Substitutions in a nanobody against an AraC effector-binding domain-containing protein

The target, an AraC effector-binding domain-containing protein: MKYRIVKKRPFSIVGFKKQVPVVTEGTNPEIEAMRELLTDEVMEDLSNLADTEPFGIISVSQATTNELDEPMIDHYLGVAVSSGQTKSYDVLPVERTDWAVFEAVGQFPESLESLWHEIFTEWLPNADYVINEAIPLLWNAEDYTADTKNPVCEVWIPVTPK

The starting nanobody, with residues numbered sequentially along each chain: QVQLAESGGGLVQAGGSLRLSCAASGRKVSFSNMGWFRQAPGKERDFVAGILLIAIFKYYADSVKGRFTITRDNYKNTLYLQMDSLKPEDTAVYYCKGNKSLNIFSDKDAVWGQGTLVTVSS

Backbone model:
Amino acid sequence: MKYRIVKKRPFSIVGFKKQVPVVTEGTNPEIEAMRELLTDEVMEDLSNLADTEPFGIISVSQATTNELDEPMIDHYLGVAVSSGQTKSYDVLPVERTDWAVFEAVGQFPESLESLWHEIFTEWLPNADYVINEAIPLLWNAEDYTADTKNPVCEVWIPVTPK
Amino acid sequence: QVQLAESGGGLVQAGGSLRLSCAASGRKVSFSNMGWFRQAPGKERDFVAGILLIAIFKYYADSVKGRFTITRDNYKNTLYLQMDSLKPEDTAVYYCKGNKSLNIFSDKDAVWGQGTLVTVSS
């Protein structure tokens, strides 16, 4: 399995945050609905703010609970910004860490699903790295719309050396 | 504190099916990862199947892929393992695990059930 190590200084995911219920089958309709917030005007703003890897529209999900102690997901959808400029968008700070970066090429969604499977069943059990548990994983899906013959997506796993 | 309790184990003939349940009770916690492990007599505990809750993604050990299916009922707060086409080598005590870590193999802050015995006769 091919991957690269990227050393990143602190940055932010700038865009939208929404707390959504956990879904275990199919797609999460509330996460899908978040993409409607990416109007042409918003996309222009975010594209002007974006200045660092990972490029494109970035997804982050973190396990959490609501006021009733029910399991939820905090989901972020945005762009990576190192300048500190956020306008009025929601912000997820990302602390300094190293990243294991995995690339999938091919037809969405199958290519991303295959990548997730390889990471969690093959790479993770044998990794020379420890997951940095303080930092959420990221994935981009700039080719999520499949508007090219060979769409590319990336999974970014926060790591430290063993 | 949260507690996990497995049920549904038993004796079944090769080629048969069983469904294991893992009920969570007590204080609710947000797991990032849940899964099933098994331990055959005299062997180490092996990974069987997992579900990454933050990305709605299921993953399986090669030995069970295509035969076992992991699911979760969020309303009942219950994790399931549907086991089809069972073989004698599937005989083991099956354990449910919940984890805040993305790494299902980490034992830091992990919650384990007590186990349920599955015996598959030839």
């Amino acid at each position: 399995m091919k991957y690269r190590i990227v050393k990143k200084r602190p940055f932010s995911i700038v865009g939208f945050k929404k707390q959504v219920p956990v879904v275990t089958e199919g797609t999460n309709p509330e996460i899908e609905a978040m993409r409607e917030l990416l109007t042409d005007e918003v996309m222009e703003d975010l594209s002007n703010l974006a200045d660092t890897e990972p490029f494109g529209i970035i997804s982050v999900s973190q396990a959490t609970t609501n006021e009733l102690d029910e399991p939820m997901i905090d989901h972020y959808l945005g762009v990576a910004v190192s300048s500190g400029q956020t306008k009025s968008y929601d912000v997820l700070p990302v602390e300094r860490t190293d990243w294991a970066v995995f690339e999938a090429v091919g037809q969405f969604p199958e290519s991303l699903e295959s990548l997730w499977h390889e990471i969690f069943t093959e790479w993770l059990p044998n990794a020379d790295y420890v997951i940095n548990e303080a930092i959420p994983l990221l994935w981009n899906a700039e080719d999520y719309t499949a508007d090219t013959k060979n769409p590319v997506c990336e999974v970014w796993i926060p790591v430290t050396p063993k | 504190q949260v507690q996990l309790a497995e049920s549904g184990g038993g004796l079944v003939q090769a080629g048969g099916s069983l469904r294991l349940s893992c009920a969570a009770s007590g204080r609710k916690v947000s797991f990032s990862n849940m899964g099933w492990f098994r331990q055959a007599p005299g062997k180490e505990r092996d990974f069987v199947a997992g579900i990454l809750l933050i990305a709605i993604f299921k993953y399986y050990a090669d030995s069970v892929k295509g035969r076992f299916t992991i699911t979760r009922d969020n309303y009942k707060n219950t994790l399931y393992l549907q086991m089809d086409s069972l073989k004698p080598e599937d005989t083991a005590v099956y354990y449910c695990k919940g984890n805040k870590s993305l790494n299902i193999f980490s034992d830091k802050d992990a919650v384990w059930g007590q186990g349920t015995l599955v015996t598959v006769s030839s």

Every structure and binding outcome here is computed, and none has been measured.

1. Problem: Is Ile54 to Thr, in the binder's CDR2, tolerated without loss of predicted affinity? Solution: No, predicted affinity drops from that of the starting design, the current lead. Ile54 packs on target Ala63, in a strand, and its backbone hydrogen-bonds to target Ser61. With Thr, no reliable binding arrangement emerges. The backbone groups remain available, so the likely problem is the smaller, more polar side chain.

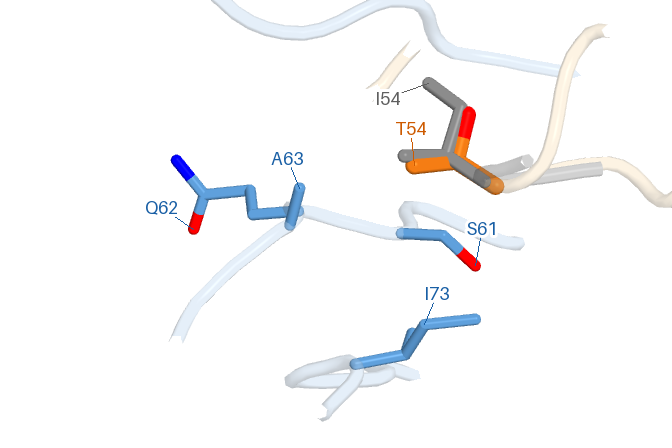
Ile54 to Thr beside target Ser61, Gln62, Ala63 and Ile73, with the old side chain gray, the new one orange and target residues blue. Here and below, any dashes link polar atoms that lie close in one sampled model; a bond that most other predictions lack is treated as absent in the text.

2. Problem: Evaluate the effect of the CDR2 substitution Ile56 to Val on predicted affinity. Solution: There is no discernible effect, and the current lead stays. Ile56 rests against a target loop at Val23, Thr24, Glu25 and Asn28. Val, one carbon shorter, keeps all of these except Asn28, suggesting that this contact contributes little.

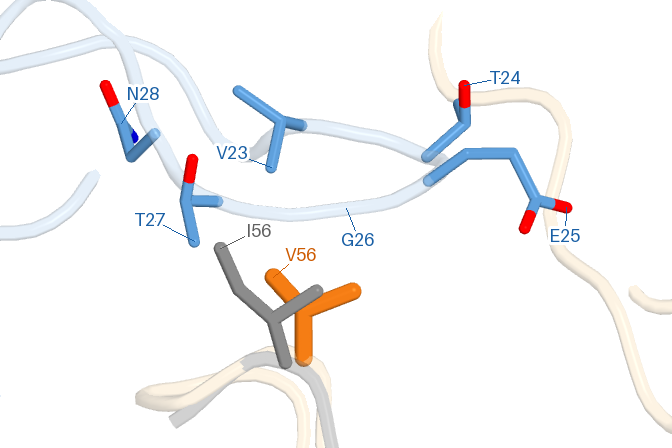
Ile56 to Val beside target residues Val23 through Asn28.

3. Problem: Is predicted binding gained or reduced with Ile56 to Pro in the binder? Solution: Neither; it is about the same, and Ile stays. Of the target loop residues that Ile touches, Pro keeps only Val23. Meanwhile, binder Ala55 picks up packing on target Trp139, and binder Tyr59 on target His117. These gains may compensate, or position 56 may simply need little contact with the loop.

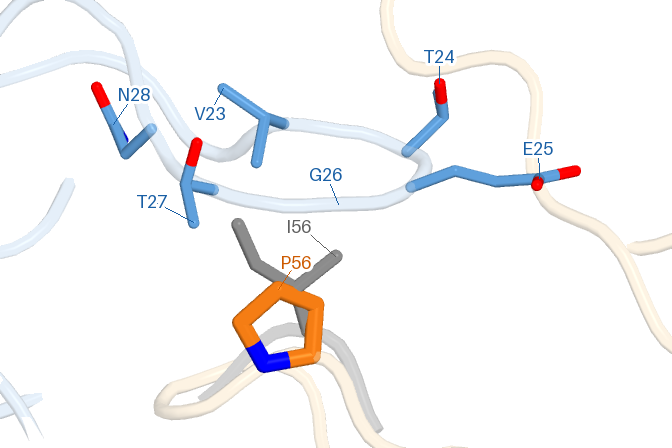
Ile56 to Pro beside target residues Val23 through Asn28.

4. Problem: Would a design with Lys58 to Arg in CDR2 be expected to outcompete the current lead? Solution: Plausibly not; they look evenly matched, and Lys is kept. Lys58 forms a salt bridge with target Glu25, whereas Arg only grazes that residue and Thr24. Either the bridge adds little, or a positive charge nearby is enough.

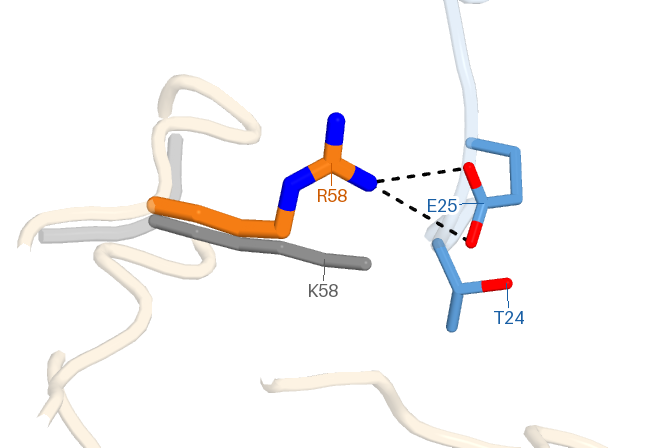
Lys58 to Arg beside target Thr24 and Glu25.

5. Problem: Can a design with Phe31 to Asn in CDR1 out-bind the current lead in the predictions? Solution: No, it falls short. Phe31 only brushes target Ala63, yet the Asn design cannot be placed on the target with confidence. So faint a contact does not explain the result. The aromatic ring may instead support the shape of the binder's own loops.

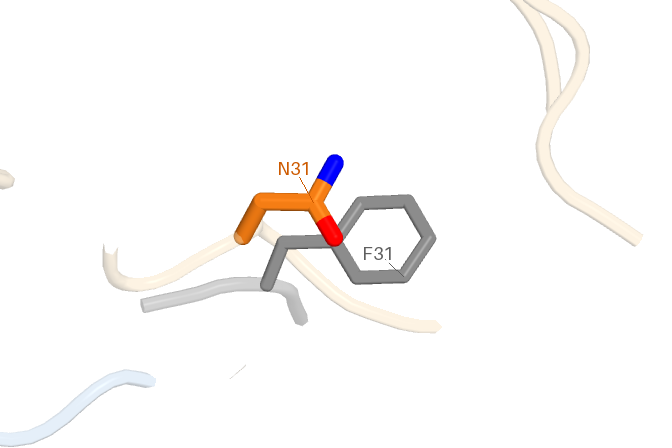
Phe31 to Asn, with no target residue close enough to be drawn.

6. Problem: Does predicted binding survive the CDR2 substitution Ile54 to Lys intact? Solution: No, it weakens sharply. Ile's packing on target Ala63 and backbone bond to target Ser61 give way to an uncertain complex. Burying a charged amine against this strand would be costly. Since Thr also loses ground, the position appears to prefer a hydrophobic side chain.

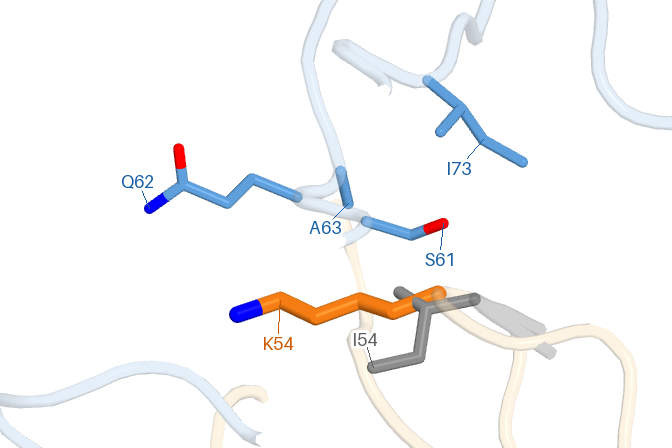
Ile54 to Lys beside target Ser61, Gln62, Ala63 and Ile73.

7. Problem: Is Tyr59 to Val in CDR2 tolerated without loss of predicted affinity? Solution: No, the predicted loss is large. Tyr59 lies against Phe120 and Thr121 on a target helix, and the Val design finds no dependable fit. Val is hydrophobic but short, so it probably cannot cover the helix surface that the aromatic ring reaches.

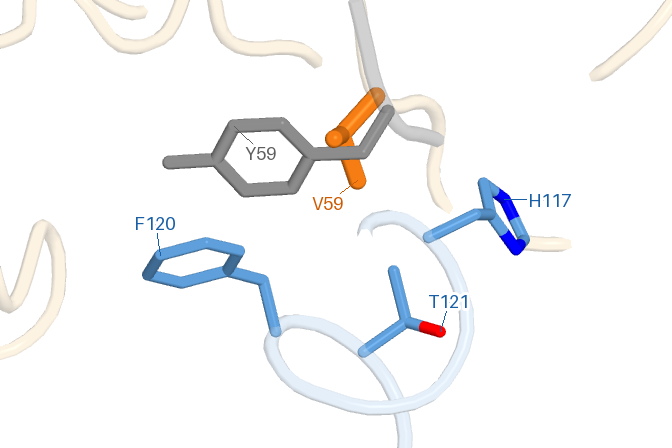
Tyr59 to Val beside target His117, Phe120 and Thr121.

8. Problem: Evaluate the effect of Leu52 to Trp, in CDR2, on computed affinity. Solution: Computed affinity decreases steeply. Leu52 packs on the aromatic rings of target Trp116 and Phe120, on the same helix. With Trp, the binder's position is left unresolved. Aromatic partners might seem to invite another ring, but the space probably suits Leu and cannot hold a bulky indole.

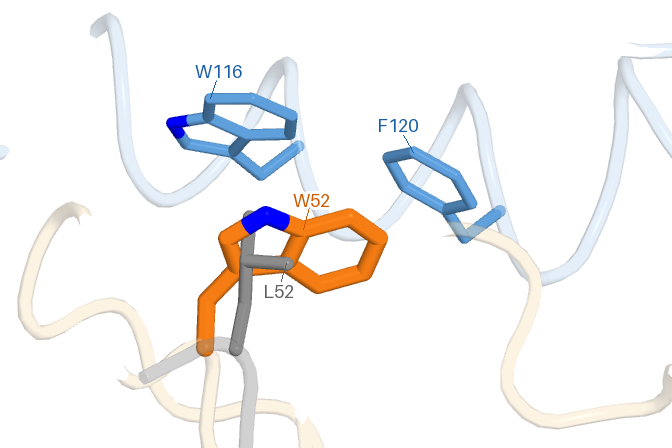
Leu52 to Trp beside target Trp116 and Phe120.

9. Problem: Is predicted binding gained or reduced with the CDR3 substitution Asn103 to Lys? Solution: It is greatly reduced. Asn103 packs on Leu124 in a target helix, while the Lys design yields no trustworthy complex. Target Glu133 is nearby, but an opposite charge is no guarantee of a salt bridge. A long, charged chain may fit poorly where a compact, neutral amide sits against Leu124.

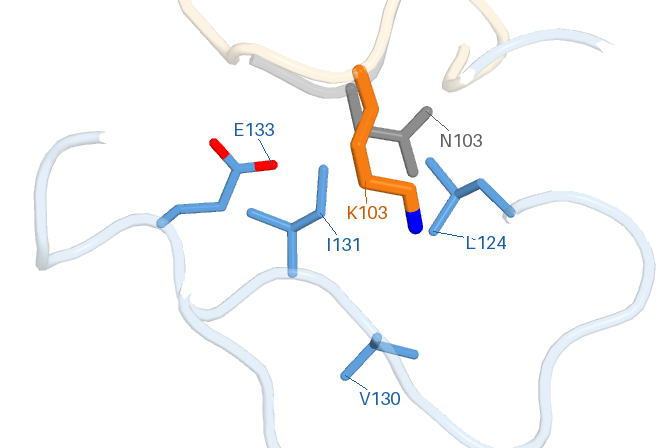
Asn103 to Lys beside target Leu124, Val130, Ile131 and Glu133.

10. Problem: Would a design with Phe105 to Tyr in CDR3 be expected to outcompete the current lead? Solution: Yes, plausibly by a wide margin, and it becomes the current lead. Phe105 packs on target Pro125. Tyr preserves that packing and adds a hydrogen bond to the backbone of target Phe120. The two side chains differ only by a hydroxyl, so the gain probably comes from that group finding a partner while the ring keeps its place.

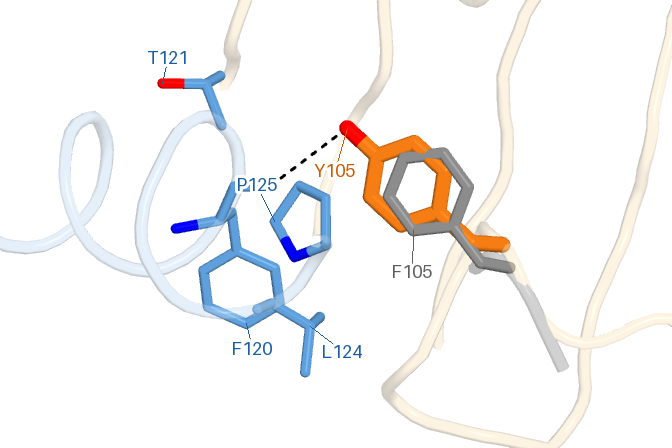
Phe105 to Tyr beside target Phe120, Thr121, Leu124 and Pro125.

11. Problem: Can a design with Ala55 to Val in CDR2 out-bind the current lead in the predictions? Solution: No, it comes out weaker. Ala55 packs on target Trp116, and Val touches both Trp116 and Trp139. However, the neighboring binder residue Ile54 loses its packing on target Ser61 and Gln62. The extra bulk seems to shift CDR2, costing more than the new contact provides.

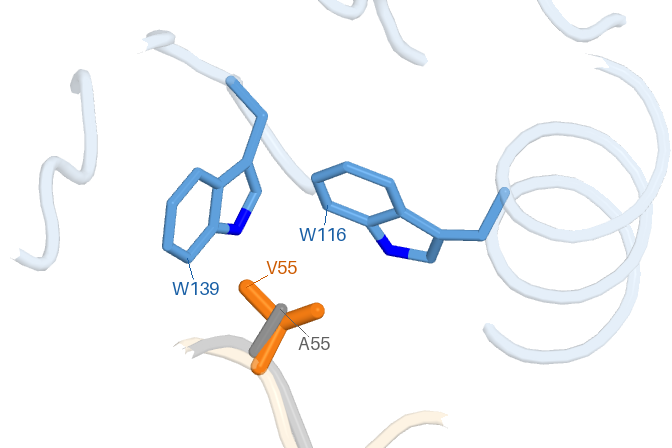
Ala55 to Val beside target Trp116 and Trp139.

12. Problem: Does predicted binding survive the CDR1 substitution Val29 to Tyr intact? Solution: No, it weakens. Val29 is only just in reach of target Pro71, and Tyr packs against it properly. Elsewhere, the salt bridge from binder Lys58 to target Glu25 disappears. Arg58 does without that bridge at no evident cost, so the contacts do not fully explain the decline. The larger ring may nudge the whole binder out of position.

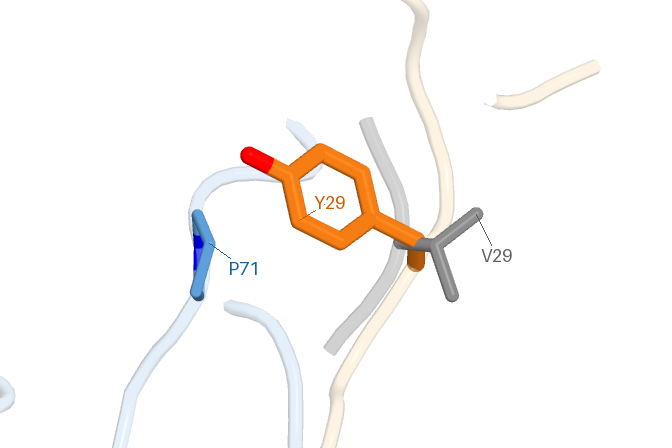
Val29 to Tyr beside target Pro71.

13. Problem: Is Ser101 to Ala in CDR3 tolerated without loss of predicted affinity? Solution: No, predicted affinity falls. Ser101 hydrogen-bonds to Glu133 in a target loop, and Ala, lacking the hydroxyl, scarcely meets it. Packing also rearranges: binder Leu52, Ile54 and Ala55 lose target Phe120, Ile73 and Trp116, respectively, while binder Phe57, Tyr59 and Asn103 gain target Leu112, Trp116 and Phe120. A looser hold on Glu133 plausibly lets the interface slip.

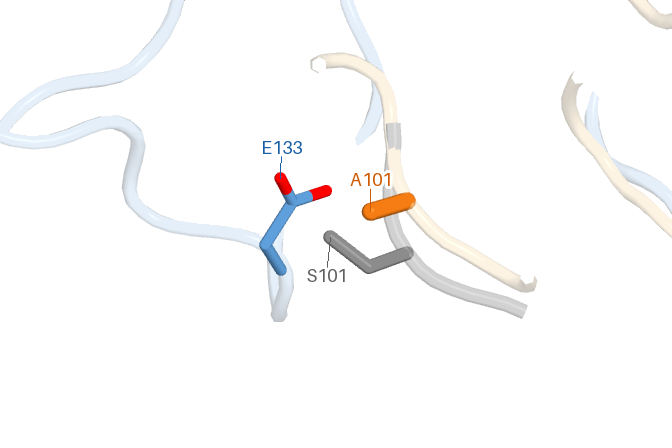
Ser101 to Ala beside target Glu133.

14. Problem: Evaluate the effect of Ser101 to Asn, in CDR3, on predicted affinity. Solution: Predicted affinity increases, and this design becomes the current lead, carrying Tyr105 and Asn101. Asn packs against target Glu133 in place of Ser's hydrogen bond, and the backbone of binder Leu102 gains a hydrogen bond to the same residue. Taken with Ala, this suggests that keeping CDR3 engaged with Glu133 matters more than which group makes the bond.

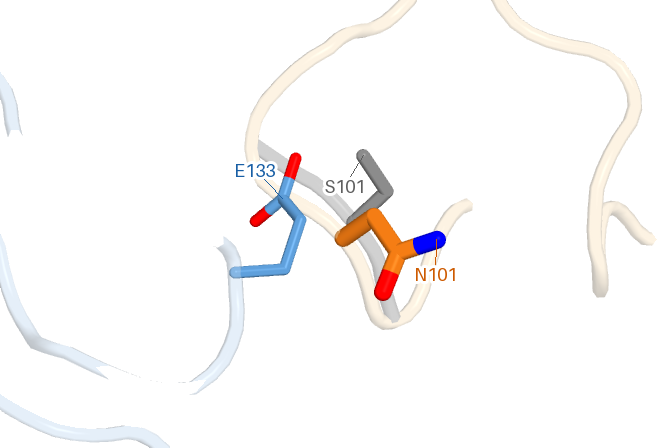
Ser101 to Asn beside target Glu133.

15. Problem: Is predicted binding gained or reduced with the CDR2 substitution Leu52 to Asn? Solution: It is much reduced. Leu's packing on target Trp116 and Phe120 is replaced by no convincing bound arrangement. Asn is close to Leu in size but polar, a poor match for aromatic faces. Together with Trp, it suggests that this position needs both moderate size and hydrophobic character.

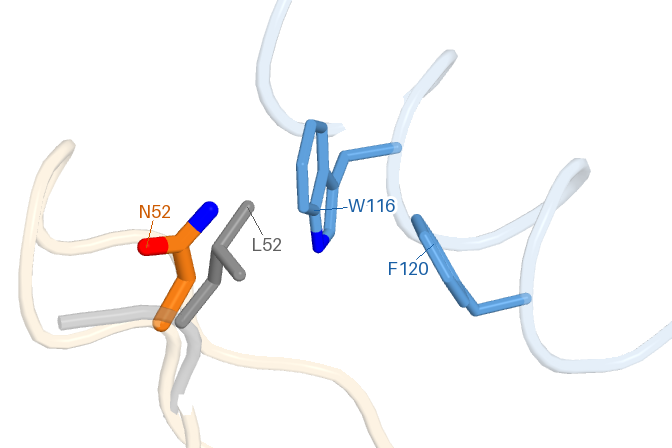
Leu52 to Asn beside target Trp116 and Phe120.

16. Problem: Would a design with Ala55 to Pro in CDR2 be expected to outcompete the current lead? Solution: No, it would plausibly lose by a wide margin. Pro trades Ala's packing on target Trp116 for Trp139. In CDR1, binder Ser30 loses its packing on target Ala63 and Thr64 and its hydrogen bond to the Thr64 backbone. As with Val, a larger residue appears to unsettle contacts elsewhere, and Pro's constrained backbone may add to the disruption.

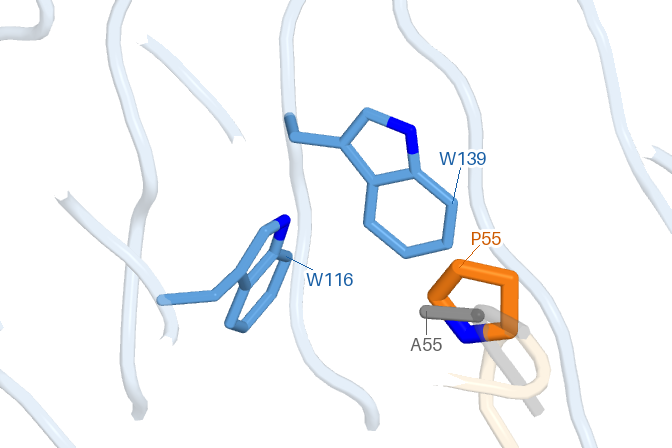
Ala55 to Pro beside target Trp116 and Trp139.

17. Problem: Can a design with Leu53 to Arg in CDR2 out-bind the current lead in the predictions? Solution: No, it falls far short. In the current lead, Leu53 makes only glancing contact with target Val23, Thr24 and Ile73, and with Arg the docking becomes uncertain. Those light contacts hardly account for the loss. Arg may bring too much length and charge into a largely nonpolar space between the target's loop and strands.

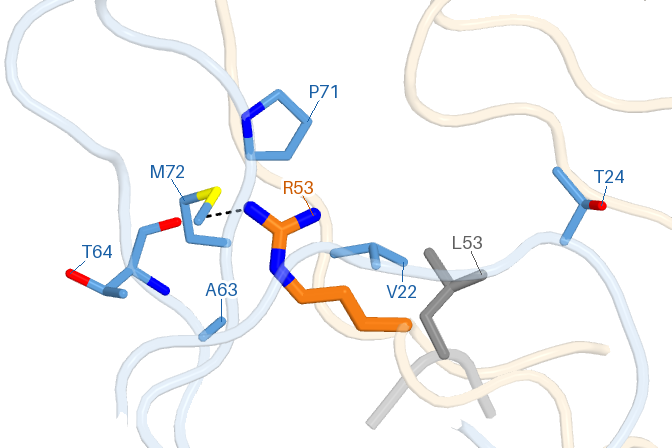
Leu53 to Arg beside target Val22, Thr24, Ala63, Thr64, Pro71 and Met72.

18. Problem: Does predicted binding survive the CDR2 substitution Phe57 to Ile intact? Solution: Yes, and it improves, making this design the current lead. Phe57 packs on target Glu113, Trp116 and His117, while Ile keeps Glu113 and Trp116. Binder Ile54 also loses its packing on target Ala63, and binder Ile56 on target Asn28. The contacts alone do not explain the gain, though a smaller hydrophobic side chain may let CDR2 settle more comfortably against the helix.

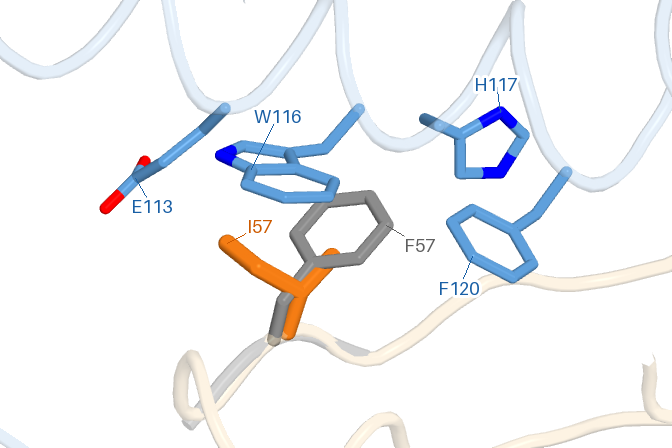
Phe57 to Ile beside target Glu113, Trp116, His117 and Phe120.

The best design overall combines Phe105 to Tyr, Ser101 to Asn and Phe57 to Ile. It is predicted to bind far better than the starting nanobody, with a confidently modelled interface.

Its sequence is: QVQLAESGGGLVQAGGSLRLSCAASGRKVSFSNMGWFRQAPGKERDFVAGILLIAIIKYYADSVKGRFTITRDNYKNTLYLQMDSLKPEDTAVYYCKGNKNLNIYSDKDAVWGQGTLVTVSS

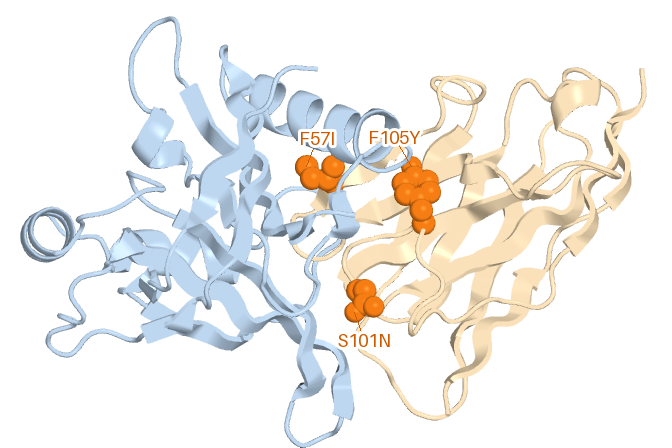
The whole final complex, with the target pale blue, the binder pale orange and the side chains that differ from the start shown as orange spheres.

Against this target, the predictions favor closely fitted hydrophobic side chains along the helix bearing Trp116 and Phe120. On the binder, that means Leu at 52, a small Ala at 55, Ile over Phe at 57 and an aromatic Tyr at 59. Binder Ile54 suits the target strand around Ser61, and Leu53 and Phe31 are worth keeping despite their light contacts. Binder Ser30, Arg72 and Asn74 also hydrogen-bond to the target's strands or its Val22 to Thr24 loop, though their importance is untested.

In CDR3, the predictions favor Tyr at 105, which packs on target Leu124 and Pro125 and bonds to the backbone of target Phe120. They also favor neutral Asn at 101 and 103, with the binder's backbone at 102 and 103 hydrogen-bonding to target Glu133. Binder positions 56 and 58 are more forgiving, accepting Val or Pro and Arg, respectively.

The predictions argue against positive charge at binder positions 53, 54 and 103, polar replacements at 31, 52 and 54, added bulk at 29, 52 and 55, and shortening 59 to Val or 101 to Ala. They favor a new contact when it leaves the rest of the interface in place.